Side-chain swaps in a minibinder for Cys-tRNA(Pro)/Cys-tRNA(Cys) deacylase

Target, Cys-tRNA(Pro)/Cys-tRNA(Cys) deacylase: MKTNAARLLDSLGIAYSLRDYDVDPDDLSAETVAAKVGMPAEQVFKTLVAKGDRTGVLMAVVPGNAELDLKALARLSGDRKVDTVPLKELQPLTGYIRGGVTALGGKKDYPVFVDETLELFDEVAVSAGVRGTQIVLAPADYLRVTKGKPGPISRPKA

Starting binder: RMSEERLERLAYRLLEIILASAKRRGKHVTDAEVERKKAQISALRASGSPSVKASLLERHAEIEAR

The two are predicted to dock like this:
């Protein structure tokens, strides 16, 4: 069954591949996903939903083995403060559940901000919008489709 | 299109992410190894080589092999 994200890419003529993995509901981390799909964790990008005090709801895309830098994100988005949204708000805002969030398509056109390290790779992996499937595609295509604004929004995990 | 200076800065940021991940997983990376890789990245930038990504991927593989 093809996801809405994959259907969007097909409609735009964008090359991509899919990598499926067995979902562990007790470990949804992007690092575990990276191991299961055979890609380095810094090449598997997680999508987080956040809220800026001026911008409202936005999506932030960072390496799976990195943290979202909320202060850097606020500077990039033009907000004084940005916080991740509570888990209970995720599905009402986006239509996605934790571990299956994607900026490729979706319920609303929220602004997308992407960690600029994504541009270093030939291919990156992101959620297809469902648990258990990653989309692998070129960073330039990802930025074009999402209208993502690149910036330095990640930091090393402690 | 990416300038060589921007490419170098992004490569260093990515290296820091990779090194922090390795440390959390108990892999040892010496200061000398870090400085050697940084020097390699700078030398690749100076020569105009597009292989900075390859150098970072080699570093990741070296760390994981330990």
């Amino acid at each position: 069954m093809k996801t809405n994200a994959a259907r969007l890419l097909d409609s735009l003529g964008i090359a991509y591949s899919l990598r499926d993995y067995d979902v562990d509901p007790d470990d949804l981390s992007a690092e575990t996903v990276a191991a299961k799909v055979g890609m380095p964790a810094e090449q598997v990008f997680k999508t987080l939903v956040a809220k800026g005090d001026r911008t409202g709801v936005l999506m932030a895309v960072v390496p799976g083995n990195a943290e979202l830098d909320l202060k850097a994100l606020a500077r990039l988005s033009g907000d004084r403060k940005v916080d991740t949204v509570p888990l209970k708000e995720l599905q009402p805002l986006t239509g996605y559940i934790r571990g299956g969030v994607t900026a490729l398509g979706g319920k609303k056109d929220y602004p997308v901000f992407v960690d600029e390290t994504l541009e270093l790779f030939d291919e990156v992996a992101v959620s297809a919008g469902v648990r258990g499937t990653q989309i692998v595609l070129a960073p330039a295509d990802y930025l074009r489709v999402t209208k993502g604004k690149p910036g330095p929004i990640s930091r090393p995990k402690a | 299109r990416m300038s060589e200076e921007r490419l170098e800065r992004l490569a260093y940021r990515l290296l820091e992410i990779i090194l922090a991940s390795a440390k959390r997983r108990g892999k040892h990376v010496t200061d000398a190894e870090v400085e050697r890789k940084k020097a390699q990245i700078s030398a690749l930038r100076a020569s105009g080589s597009p292989s900075v990504k390859a150098s970072l991927l080699e570093r990741h593989a070296e760390i994981e092999a330990r």

Nothing here is measured at the bench: the structures are predicted, and each effect is judged from the computed interface.

Round 1 puts glutamine in place of the binder's Glu8, valine in place of Leu10, histidine in place of Arg25 and glutamine in place of Lys53. The set is predicted to boost binding and becomes the incumbent. Val10 keeps leucine's contacts with target Glu116 and Leu120 and adds Thr117. Gln53 gives up lysine's salt bridge to target Asp122, while binder Leu57 settles against target Phe121. His25 only grazes the target and Gln8 stays clear. Closer packing may outweigh the lost charge pair, but no swap can be credited alone.

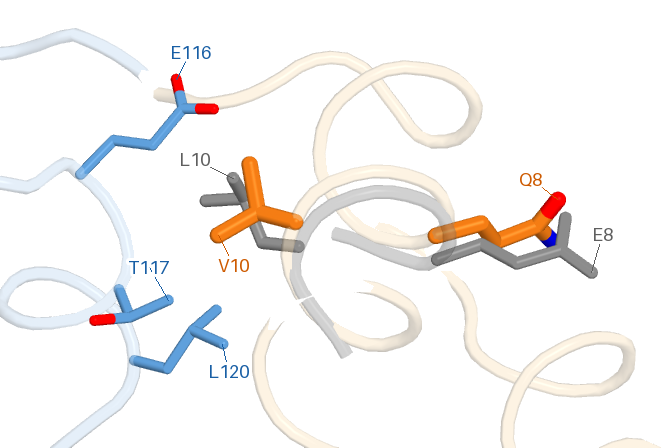
Valine in place of Leu10 and glutamine in place of Glu8, with old side chains gray, new ones orange, and target Glu116, Thr117 and Leu120 blue. In every panel, a dashed line is a polar contact in that particular model; a bond that most other predictions lack is treated as absent in the text.

Round 2 tries serine in place of Thr30 and arginine in place of Ser49. The modelled interaction gets stronger, and both swaps are kept. Neither position holds a steady contact before or after, and binder Leu57 takes over from His60 against target Pro40. These contacts do not explain the gain.

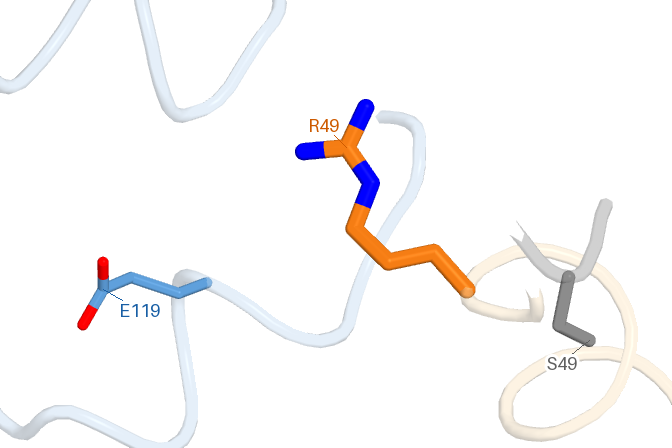
Arginine in place of Ser49, with target Glu119 and the old binder overlaid on the new pose.

Round 3, with leucine in place of Ile18 and glycine in place of Ala22, is predicted to bind more weakly, so the incumbent stays. Leu18 rests on target Glu42 as isoleucine does, and position 22 remains off the interface. Binder Lys37 gains a salt bridge to target Glu42, but Met2 leaves target Leu120, and Leu57 leaves target Pro40 and Glu42. The lost packing may matter more than the new charge pair.

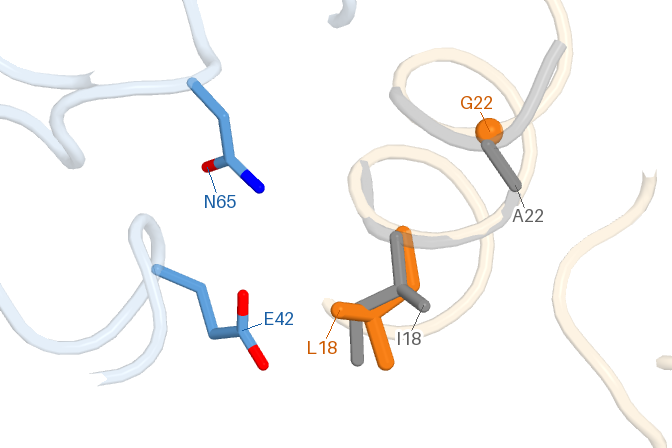
Leucine in place of Ile18 and glycine in place of Ala22, with target Glu42 and Asn65.

Round 4 brings tyrosine in place of Arg13 and glutamine in place of Arg24. The pair is predicted to diminish binding sharply and is dropped. In the binder's first helix, Arg13 forms salt bridges with target Asp115 and Glu116, and Arg24 pairs with target Glu31. Tyr13 still hydrogen bonds to target Asp115 and Ser154 but carries no charge, while Gln24 merely leans on target Lys157. Leaving the acidic residues without these positive partners is the likely cost, though each swap's share is unknown.

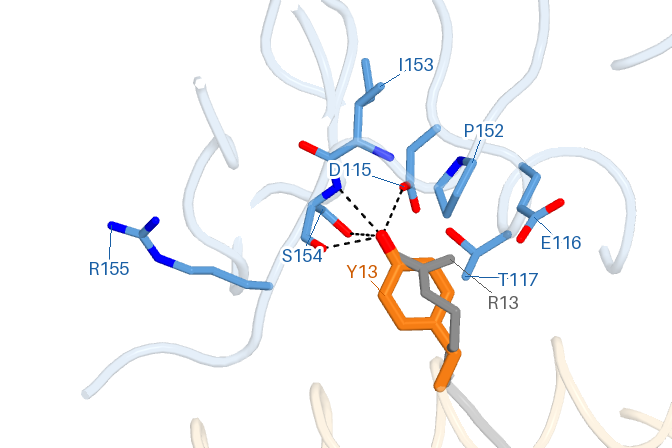
Tyrosine in place of Arg13, with target residues including Asp115, Glu116 and Ser154.

Round 5 has arginine in place of Glu16 and leucine in place of Ile18. It is a poorer predicted binder and is set aside. Arg16 lies against target Pro156, which glutamate only brushes, and Leu18 stays on target Glu42. Elsewhere, binder Met2, Ser21 and Leu57 lose their hold on target Leu120, Asn65 and Pro40, respectively. The added proline contact apparently does not compensate.

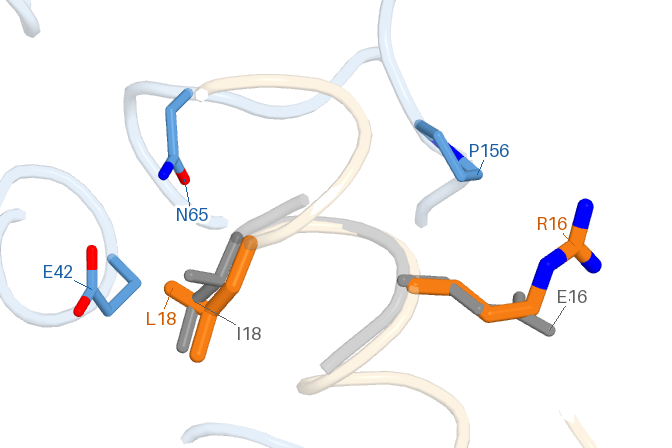
Leucine in place of Ile18 and arginine in place of Glu16, with target Glu42, Asn65 and Pro156.

Round 6 puts tyrosine in place of Ile17, phenylalanine in place of Arg24, leucine in place of Pro50 and serine in place of His60. The modelled interaction gets much weaker, and none is kept. Ile17 fits against target Asn65, Ala66 and Pro156, whereas the larger tyrosine leaves Asn65 and spreads to Pro63, Thr117, Ser154 and Arg155. Binder Arg13 loses its hydrogen bond to the side chain of target Ser154, perhaps through crowding, and Phe24 cannot pair with target Glu31. Leu50 reaches target Leu120, and Ser60 has no lasting contact. Broader packing seems a poor trade for these polar links.

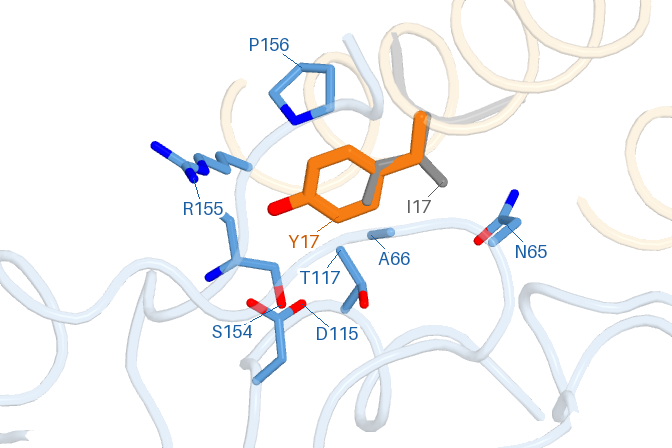
Tyrosine in place of Ile17, with target residues including Asn65, Ala66, Ser154 and Pro156.

Round 7 tries glycine in place of Ala22 and phenylalanine in place of Lys38. This is predicted to be neutral, and the incumbent stands. Neither position engages the target before or after. Gains elsewhere, including binder Ala20 on target Pro156 and a salt bridge from Lys37 to target Glu42, may offset Leu57 slipping off target Pro40 and Glu42.

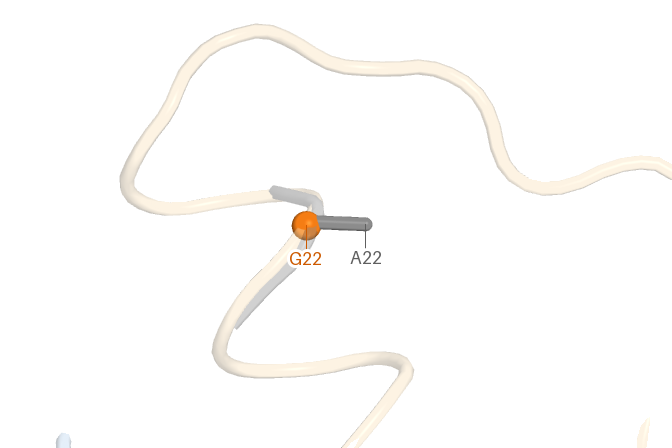
Glycine in place of Ala22, with no target residue near enough to draw.

Round 8 combines glycine in place of Ala22 with methionine in place of Lys37. The design is predicted to bind more tightly and becomes the incumbent. Both positions stay off the target, so any effect is presumably indirect. Binder Arg49, in the third helix, now lies against target Leu120 and hydrogen bonds to its backbone. Ala20 meets target Pro156, although Leu57 parts from target Glu42. Better seating of Arg49 may account for the gain.

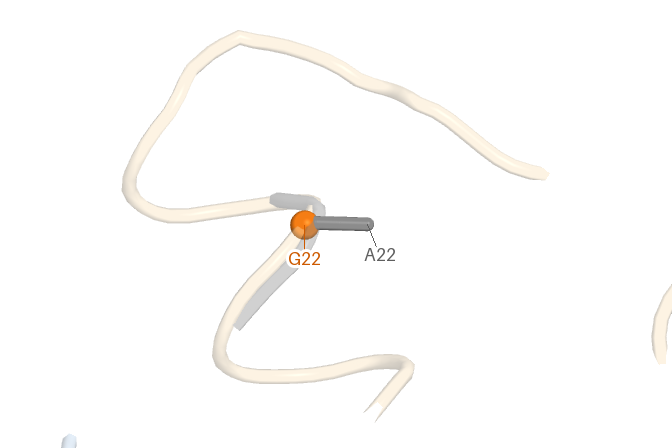
Glycine in place of Ala22, with no target residue within drawing range.

Round 9 introduces leucine in place of Arg6, histidine in place of Arg13, leucine in place of Ser21 and proline in place of Arg49. The set is predicted to be strongly deleterious and is discarded. The binder cannot be placed reliably, so its new contacts are unknown. In the incumbent, these arginines pair with target Asp115, Glu116, Glu119 and Asp122, and Ser21 touches target Asn65. Removing so much complementary charge is a plausible cause, and proline may also disturb the third helix.

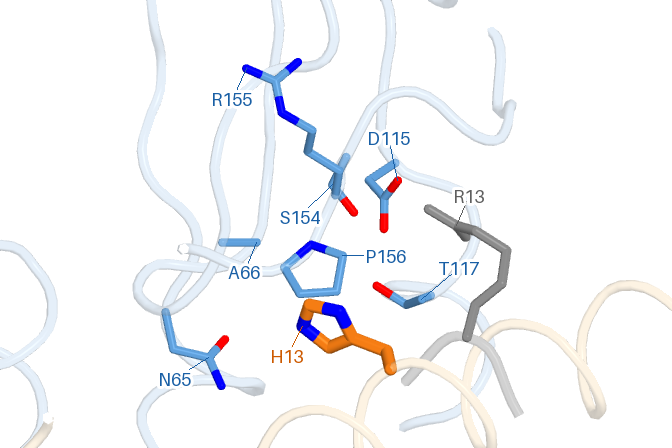
Histidine in place of Arg13, with target residues including Asp115, Thr117 and Ser154.

Round 10, with leucine in place of Ile18 and glutamate in place of Ala32, is a far poorer predicted binder and is not kept. Leu18 still meets target Glu42, and position 32 in the second helix stays out of contact. Binder Leu14 loses target Thr117, and Arg49 lets go of target Leu120. Extra negative charge could be unwelcome near this acidic surface, but no direct repulsion appears.

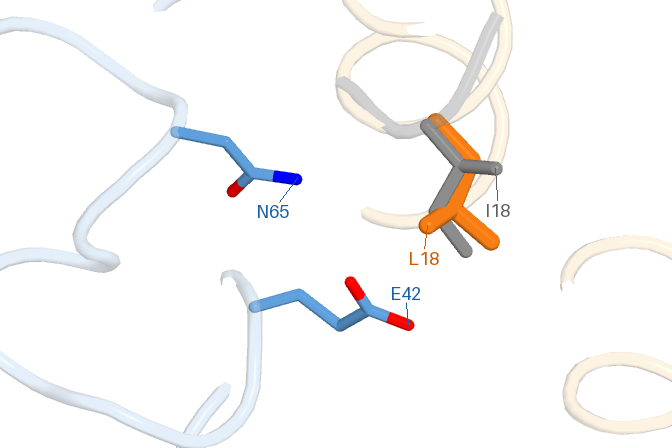
Leucine in place of Ile18, with target Glu42 and Asn65.

Round 11 puts phenylalanine in place of Ile18 and lysine in place of Arg24. The design is predicted to bind much more weakly, leaving the incumbent unchanged. Phe18 only skims target Glu42. Lys24 stays beside target Lys157 and Ala158 but lacks arginine's salt bridge to Glu31 and its hydrogen bond to the Asn65 backbone. Binder Arg13 and Arg49 also lose their pairings with target Glu116 and Asp122. Position 24 may need arginine's reach as well as its charge, though the ring at 18 could equally be responsible.

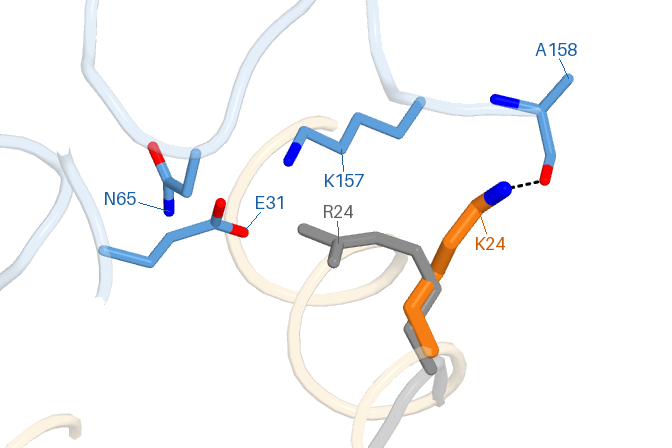
Lysine in place of Arg24, with target Glu31, Asn65, Lys157 and Ala158.

Round 12 has tryptophan in place of Arg6, isoleucine in place of Val10, leucine in place of Gln53 and phenylalanine in place of Leu57. The swaps are predicted to diminish binding greatly and are dropped. Trp6 rests on target Glu119 without arginine's salt bridges to it and Glu116. Leu53 shifts to target Leu120, giving up glutamine's hydrogen bonds to Asp122. Ile10 keeps valine's partners, while Phe57 loses even leucine's light contacts. Hydrophobic side chains appear to be poor substitutes opposite these carboxylates.

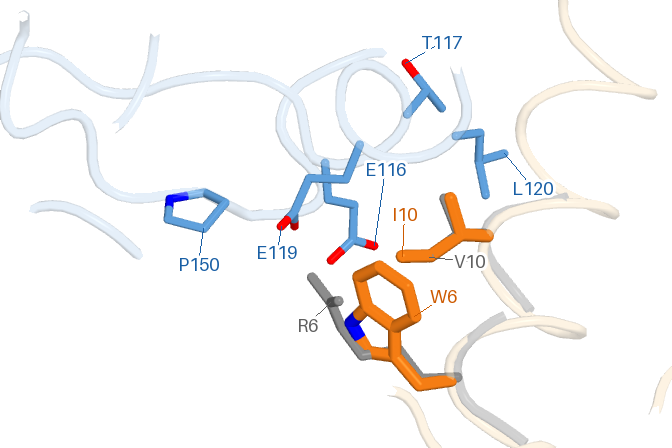
Isoleucine in place of Val10 and tryptophan in place of Arg6, with target residues including Glu116, Glu119 and Leu120.

Round 13 pairs leucine in place of Ile18 with phenylalanine in place of Ser55. The combination is predicted to be beneficial and becomes the incumbent. Position 18 keeps target Glu42, and position 55 remains without a steady contact. Binder Leu57 now presses on target Glu42 and Gln43, and Arg24 hydrogen bonds to the backbone of target Lys157, while Leu14, Ser21 and His60 shed some packing. Leu18 also appears in weaker predicted binders, so Phe55 may help indirectly, but neither swap is tested alone.

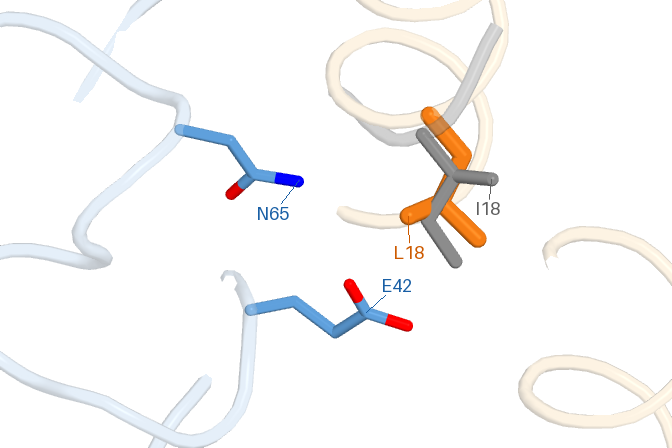
Leucine in place of Ile18, shown with target Glu42 and Asn65.

Round 14 tries arginine in place of Gln53 and methionine in place of Leu56. The modelled interaction gets far weaker, and the incumbent holds. Arg53 forms a salt bridge with target Asp122 and engages Leu120 through packing and a backbone hydrogen bond, exactly the contacts that binder Arg49 loses. Met56 lacks leucine's faint touch on target Leu120. The arginines seem to compete for one site, which glutamine can share with Arg49.

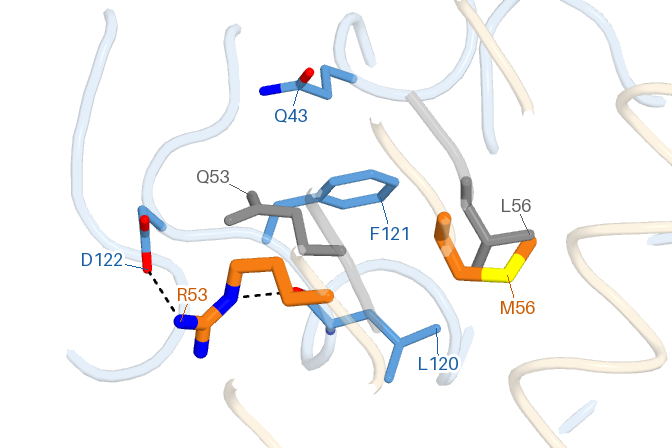
Arginine in place of Gln53 and methionine in place of Leu56, with target Gln43, Leu120, Phe121 and Asp122.

Round 15 puts aspartate in place of Glu16, phenylalanine in place of Lys38, arginine in place of Ser51 and alanine in place of Glu58. The set is predicted to be neutral and is not adopted. Asp16 brushes target Pro156 as glutamate does, and the other positions stay off the interface, which probably explains the tolerance. Binder Arg24 loses its hydrogen bond to the backbone of target Lys157 at no evident cost.

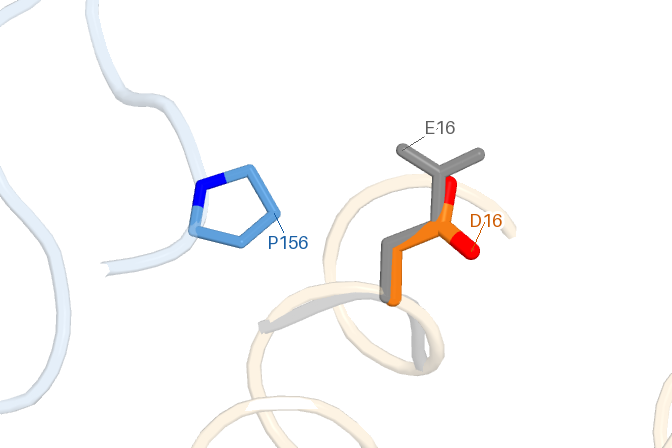
Aspartate in place of Glu16, with target Pro156.

Round 16, with lysine in place of Met2 and tyrosine in place of Arg49, is predicted to bind more weakly and is set aside. Met2 lies against target Glu119 and Leu120, and Arg49 links target Leu120 and Asp122. Neither replacement holds a steady contact, and binder Leu57 also leaves target Gln43. Either swap could account for the decline.

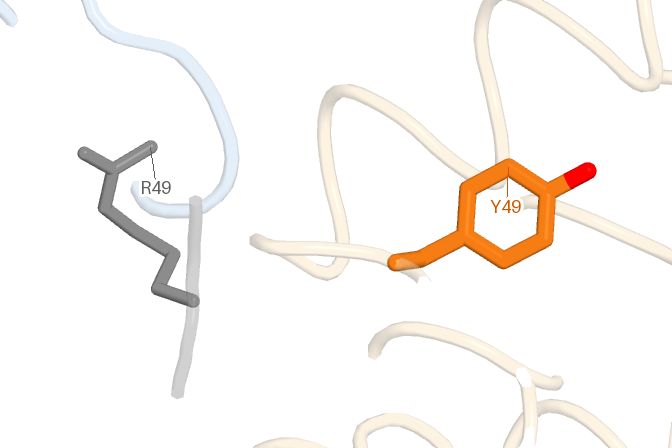
Tyrosine in place of Arg49, with the old binder overlaid on the new pose and no target residue near enough to draw.

The best design is the incumbent from round 13, carrying the swaps of rounds 1, 2, 8 and 13. It is a far better predicted binder than the start, with a confidently modelled interface.

Its sequence: RMSEERLQRVAYRLLEILLASGKRHGKHVSDAEVERMKAQISALRASGRPSVQAFLLERHAEIEAR

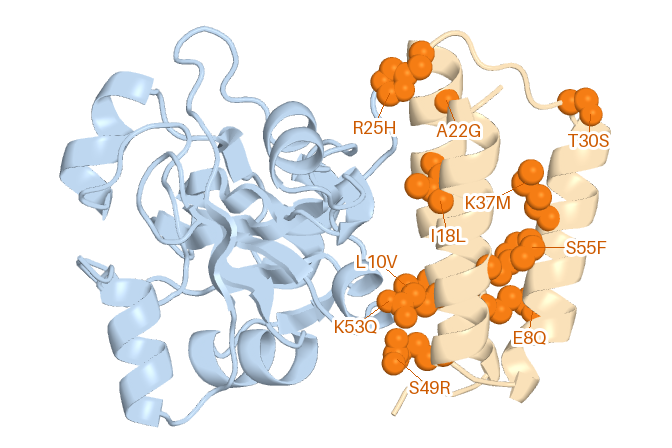
The final complex, with the target pale blue, the binder pale orange and side chains that differ from the start as orange spheres.

The predictions favor arginines facing this target's acidic residues: binder Arg6 opposite Glu116 and Glu119, Arg13 opposite Asp115 and Glu116, Arg24 opposite Glu31, and Arg49 opposite Asp122. Beside Arg49, they favor a neutral hydrogen-bonding glutamine at 53. The favored packing comes from nonaromatic hydrophobic side chains: binder Met2, Val10 and Leu14 around target Leu120, Ile17 and Ala20 on target Pro156, and Leu18 and Leu57 at target Glu42, where binder His60 adds a hydrogen bond.

The predictions disfavor designs that replace those arginines, add a rival arginine at 53, or put aromatic rings at binder positions 17, 18 or 57. Positions off the interface can still shift the outcome, apparently by changing how the helices sit. Because every round combines swaps, these preferences are better supported as a pattern than for any single residue.